The target is an acyl-CoA thioester hydrolase from Pseudomonadota.

Target sequence: MSLNLSSQKIIKDWIDYNGHMNVAYYLLIFDRYGADKLNTIFKMGEESAKNTGMSTMIVENNIAYKRELKVDEEVDINLIYFNHDKKRLHYKFEMINKKDNSLSATFEALALYVNLKDRKVSEFEGEKISIMQNFIKENKHNFSDEDLKYSSKLKI

Starting minibinder sequence: GDDDDDDLEEIIQFEISSAKDAIEAAKKKGDEKEAYELALIFKHQNSGGFAYGLGNPEDSDSKFYKFAREIASIMDDYEARKAAEEN

Modelled complex:
């Protein structure tokens, strides 16, 4: 099972003359309709960055491309794994074509919590730890820990 | 101190260097769409804090700030041009 974060229609500008979507638009979609939604849930989005000077920064990621997407097809961005430590997020998304429920791509990321002013790694505030822990408790039944590349990077 | 603190700057610097080379090549070919796509890759692949981390407004002479402004400009100009073409 997976947790749907958002949906996005594939637009013409993202598809090149060969019928392929450039990696840039996979990244845009995973960021805007995946990571941004997750950050909003954890109160780590743009509003939090303005108020605290703290933000997340993806430092490693892996994208696997499974099936091509066509103009006007709609994709679901689903969270299939999330965990964290004192200063890192680890998550994986699936991009599912709603037309036939096929897997179009996966995106796994490791992100650091950073102080934007001094550009140094920081620990999450206690409030954010609590939010993330409650989120895991409520959603762990939807997660899969199969085929994860960054599990060893967390210091739990 | 955590051992990871000093590595953040090195990671950002390496990614700026790589992106800069690719974007300059696209600009030399006159390929605006490619330059835009490379700017998107840089922004979304390596930093959720692009607007804040690389573009620290208190250090306007920082190479991080200057490059982040270049990336934002490429993206804004292209998106505005495409919006105008659709209207």
């Amino acid at each position: 099972m997976s947790l749907n974060l958002s949906s996005q229609k594939i637009i013409k500008d993202w598809i090149d003359y060969n019928g392929h979507m450039n990696v840039a638009y996979y990244l845009l979609i995973f960021d805007r309709y995946g990571a941004d939604k997750l950050n909003t849930i954890f109160k780590m989005g743009e509003e939090s960055a303005k108020n605290t000077g703290m933000s997340t920064m993806i430092v490693e990621n892996n994208i696997a491309y499974k099936r091509e997407l066509k103009v006007d097809e709609e994709v679901d961005i689903n969270l299939i794994y999330f965990n964290h430590d004192k200063k890192r997020l680890h998550y994986k998304f699936e991009m599912i074509n709603k037309k036939d429920n096929s897997l179009s791509a996966t995106f796994e990321a490791l992100a650091l919590y950073v102080n934007l002013k001094d550009r140094k790694v920081s620990e999450f505030e206690g409030e954010k730890i609590s939010i993330m822990q409650n989120f895991i408790k409520e959603n762990k039944h939807n997660f899969s820990d199969e085929d994860l590349k960054y599990s060893s990077k967390l210091k739990i | 101190g955590d051992d990871d603190d000093d590595d953040l700057e090195e990671i950002i610097q390496f990614e700026i260097s790589s992106a800069k080379d690719a974007i300059e090549a696209a600009k030399k070919k006159g390929d605006e769409k490619e330059a835009y796509e490379l700017a998107l890759i840089f922004k979304h692949q390596n930093s959720g804090g692009f607007a804040y981390g690389l573009g620290n407004p208190e250090d306007s002479d920082s190479k991080f700030y200057k490059f982040a402004r270049e990336i934002a400009s490429i993206m804004d100009d292209y998106e505005a041009r495409k919006a105008a073409e659709e209207n």

All structures and binding effects described here, however plausible, were computed rather than measured.

The binder bearing F14K, S47K and G49F outperformed the starting design in predicted binding. On its second helix, S47 had made no lasting contact, whereas K47 formed salt bridges with the target's acidic D31 and D36. Nearby, F49 packed against target L116, which glycine had only grazed. Position 14, on the first helix, stayed out of the interface. Charge pairing and added nonpolar contact probably both helped, though neither was tested alone. All three mutations were carried forward.

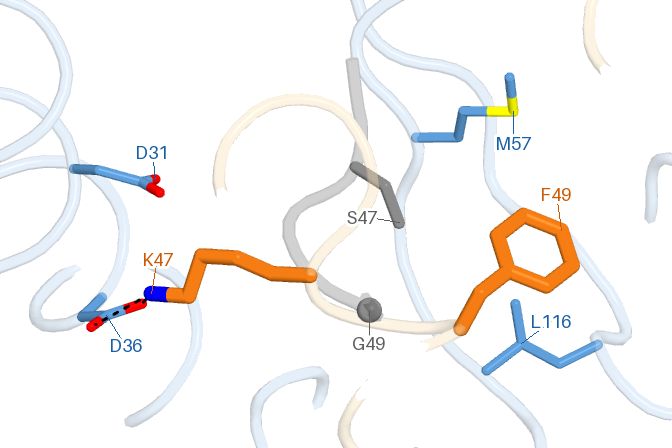
S47K and G49F near target D31, D36, M57 and L116, with old side chains in gray, new ones in orange and target residues in blue. Throughout, dashed lines are the polar contacts of just the one model drawn; a bond that most other predictions lack is treated as absent in the text.

For the L8I and D59E mutant, the interface was predicted to bind better. On the first helix, I8 kept leucine's contacts with target M57, R119 and V121 but not V114 or K120, while binder I11 gained contact with target M57. In a loop, D59 had brushed target K117, and E59 had no steady partner. The differently branched isoleucine may have reseated the helix, but the contacts did not clearly explain the gain. Both mutations joined the best design so far.

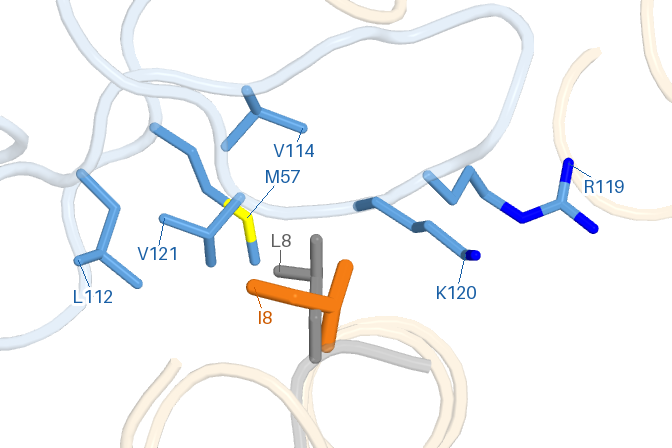
L8I among target M57, V114, R119, K120 and V121.

With D4M and A51G in place, predicted binding fell. The binder's loop residue D4 had formed a salt bridge with target R88, and A51 on the second helix had rested against target E46. Neither replacement held a contact. Either loss could have mattered, as could glycine's tendency to loosen a helix.

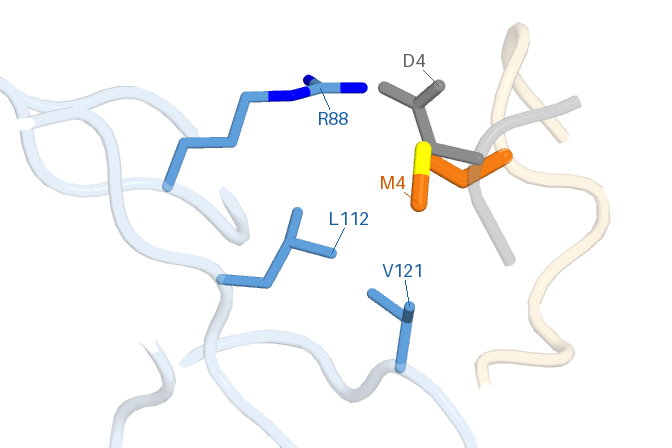
D4M beside target R88, L112 and V121.

The F64M and K82R mutant lost predicted affinity. Both positions lay on the third helix. R82 formed a salt bridge with target D13, which lysine had scarcely reached, but M64 gave up the phenylalanine's packing against target R119. The new charge pair apparently could not offset the packing lost there and elsewhere.

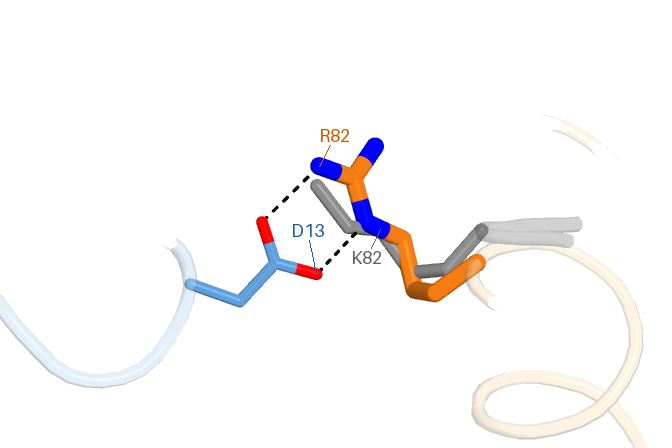
K82R next to target D13.

The Q45L form of the binder was predicted to grip the target more tightly. Both side chains at this second-helix position lay against target L27, but leucine offered a wholly nonpolar surface in place of a polar amide. That better match to a hydrophobic neighbour likely explained the gain, despite some packing lost elsewhere. Q45L was added to the best design so far.

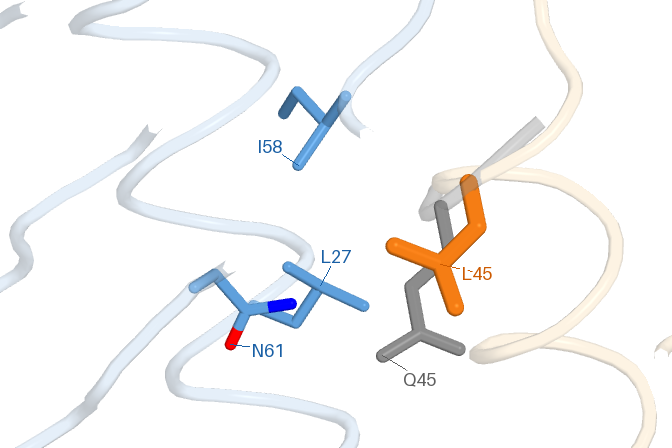
Q45L with target L27, I58 and N61.

According to the structural model, Y52H decreased binding to the target. On the second helix, Y52 had spread across target A49, G53, L116 and K117. Histidine made a hydrogen bond to the backbone of target A49 but packed only against L116. This suggested that broad coverage by the larger ring was worth more than the new polar bond.

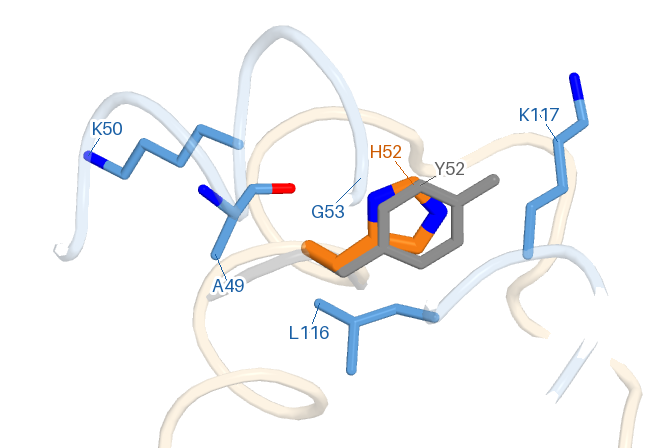
Y52H among target A49, G53, L116 and K117.

The binder bearing G1S, G48P and Y52H underperformed the best design so far in the predictions. Position 1 had no stable contact before or after. G48 had skimmed target A49, S55 and L116, whereas P48 leaned on target M57, and H52 retained only target L116. Proline lacks the backbone hydrogen that helices rely on, so it may have strained the second helix, although losing the tyrosine could have been enough.

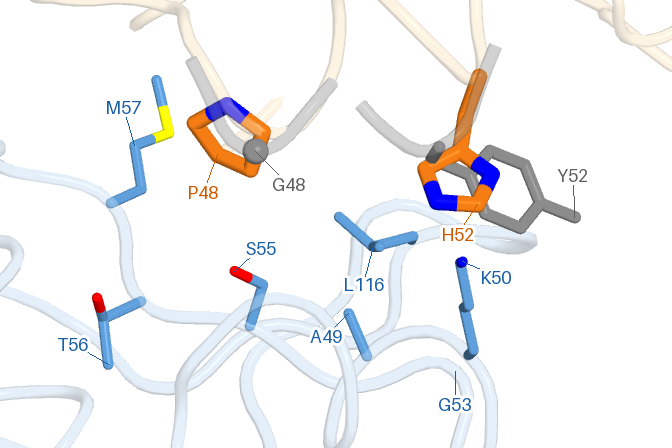
Y52H and G48P near target A49, G53, S55, M57 and L116.

For the I8V and L45Q mutant, the modelled interface bound worse. In the best design so far, I8 touched target M57, V114, R119, K120 and V121, and the shorter valine no longer reached V121. Q45 still met target L27 but undid the earlier favorable mutation, so valine's own effect remained uncertain.

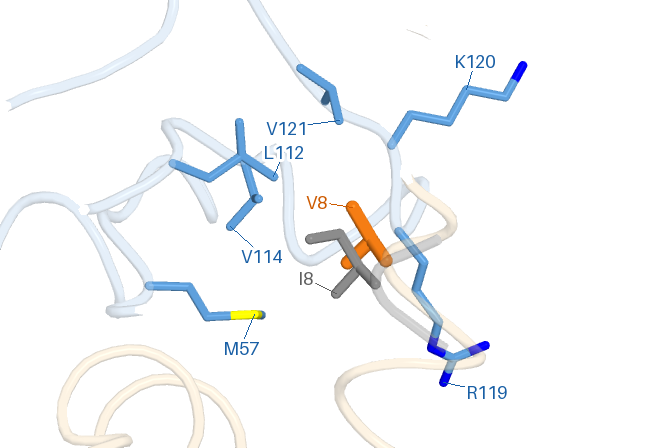
I8V surrounded by target M57, V114, R119, K120 and V121.

With I41M and Y52H in place, computed binding dropped. On the second helix, M41 kept isoleucine's contacts with target A24 and L27 and extended to V23. H52 bonded to the backbone of target A49 but lost the tyrosine's packing against A49 and G53. Methionine's longer reach evidently did not make up for the smaller ring.

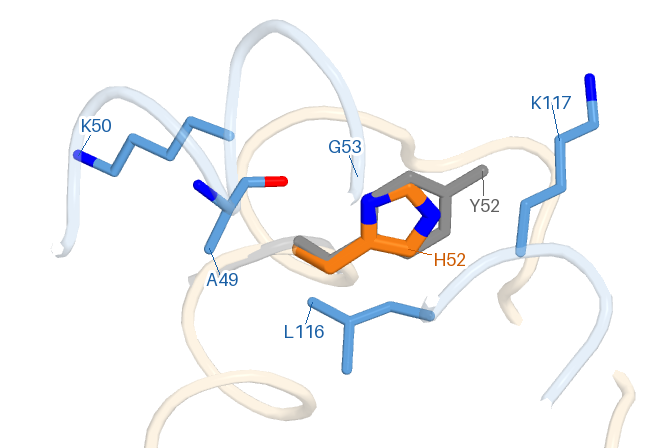
Y52H beside target A49, K50, G53, L116 and K117.

The K33H and K47Y mutant lost a great deal of predicted affinity. Y47 packed against and hydrogen-bonded to target E46, but the lysine's salt bridges to target D31 and D36 were gone. Earlier in the same helix, H33 lost K33's light contacts with target D13, I15, D16 and Y25. Both mutations removed positive charge near acidic target residues, a plausible reason for the large drop.

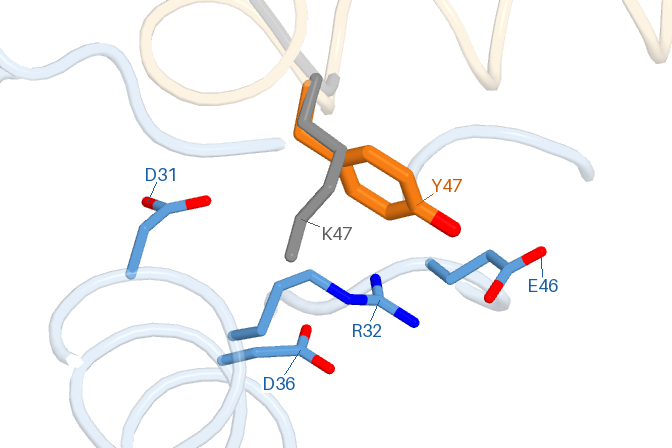
K47Y with target D31, R32, D36 and E46.

The E9D form of the binder was expected to grip the target less tightly. On the first helix, D9 preserved the salt bridge to target R119 and also packed against it. However, binder D6, I8 and F49 lost contact with target L112, M57 and R119, respectively. Holding the bridge with a shorter side chain may have pulled the surrounding interface out of position.

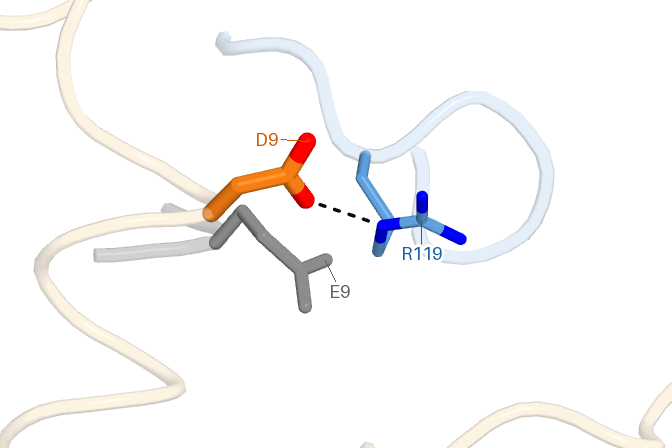
E9D alongside target R119.

According to the structural model, I41M together with G48P decreased binding. M41 again added target V23, and P48 again met target M57. Meanwhile, binder H44 slipped off target L27, and binder Y52 off target A49 and G53. The pair seemed to disturb the seating of the second helix even with the tyrosine present, though neither mutation could be singled out.

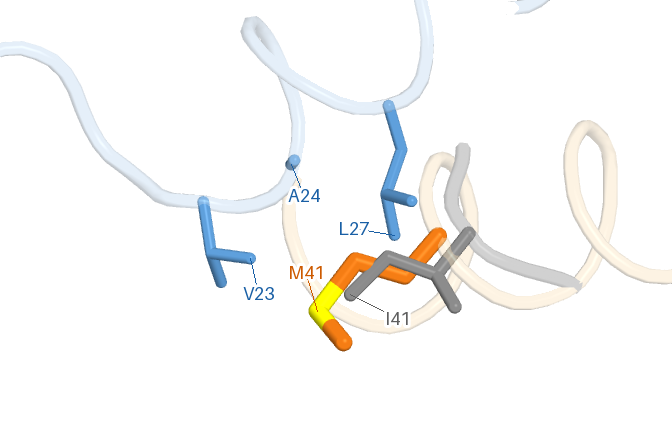
I41M near target V23, A24 and L27.

The binder bearing G48P, Y52H and I74V was predicted to underperform the best design so far. Position 74, on the third helix, made no lasting target contact with either side chain. P48 picked up target M57, while H52 kept only target L116 among the tyrosine's partners. That shrunken footprint was again a likely contributor.

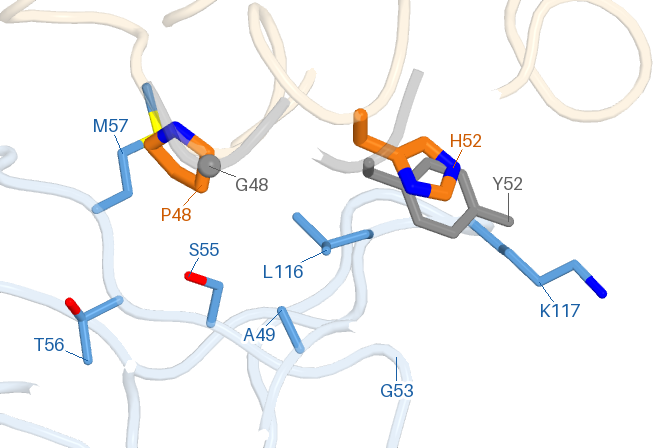
Y52H and G48P among target A49, S55, M57, L116 and K117.

For the I41F, L45K and F64R mutant, the modelled interface bound far worse. F41 added target V23 to the contacts isoleucine had made, but K45 only grazed target L27, I58 and N61, giving up leucine's packing against L27. R64 placed a positive charge close to target R119, which F64 had lightly touched. Lost hydrophobic contact and charge repulsion probably both contributed.

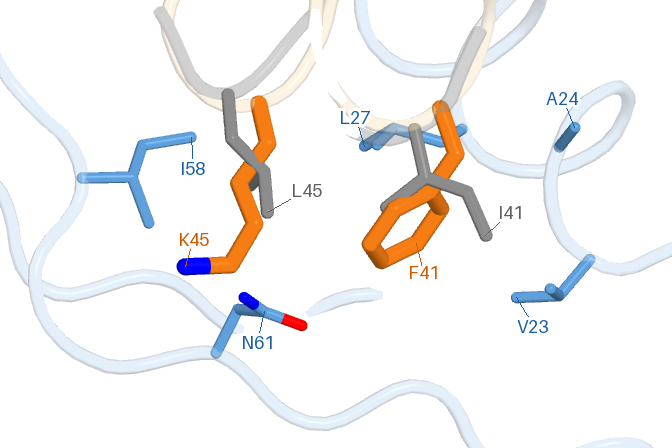
I41F and L45K with target V23, A24, L27, I58 and N61.

With G1S and Y52H in place, predicted binding declined. S1, like glycine, found no steady partner. H52 behaved as it had alone, trading broad packing for a hydrogen bond to the backbone of target A49 while staying on target L116, so it was the likely cause.

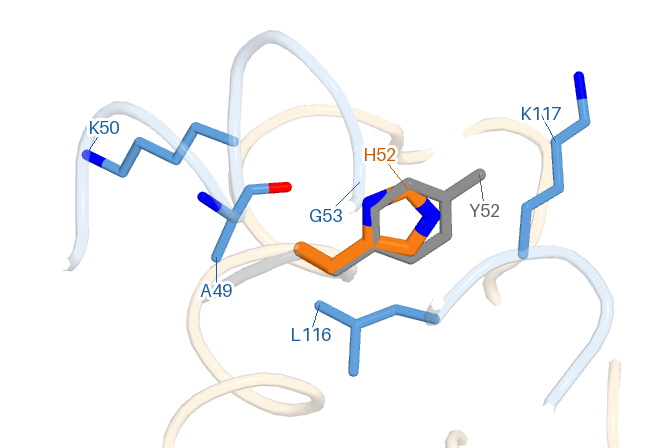
Y52H near target A49, G53, L116 and K117.

The best design overall was the one obtained with Q45L, which also carried L8I, F14K, S47K, G49F and D59E. It was predicted to bind far better than the starting design, and its interface was modelled with confidence.

Final sequence: GDDDDDDIEEIIQKEISSAKDAIEAAKKKGDEKEAYELALIFKHLNKGFFAYGLGNPEESDSKFYKFAREIASIMDDYEARKAAEEN

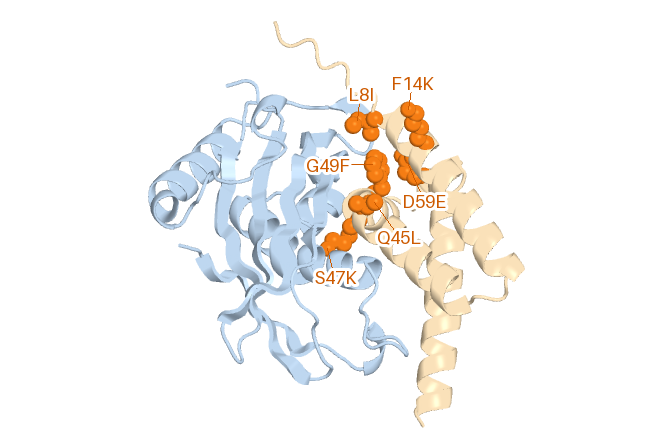
The whole final complex, with the target in pale blue, the binder in pale orange and side chains that differ from the start as orange spheres.

Against this target, the predictions favored a binder whose second helix carried most of the interface. Nonpolar L40, I41 and L45 covered the target patch of A24, Y25, L27 and L28, with leucine preferred to glutamine at position 45. Polar residues flanked them: binder E37 hydrogen-bonded to target N22 and Y25, binder H44 did so to target D31, and positively charged K47 paired with target D31 and D36. Large aromatics completed this face, F49 against target M57, L116 and R119, and Y52 across target A49, G53, L116 and K117. On the first helix, the predictions favored hydrophobic I8 against target M57, V114 and V121, and glutamate's full length at position 9 to reach target R119.

The clearest things to avoid were histidine at binder position 52 and aspartate at 9, each unfavorable alone. With less certainty, because the mutations came in groups, the predictions also argued against removing the lysine at 47, placing positive charge at 45 or 64, and putting proline at 48. A new contact seldom paid off when it came at the cost of established packing or charge pairing.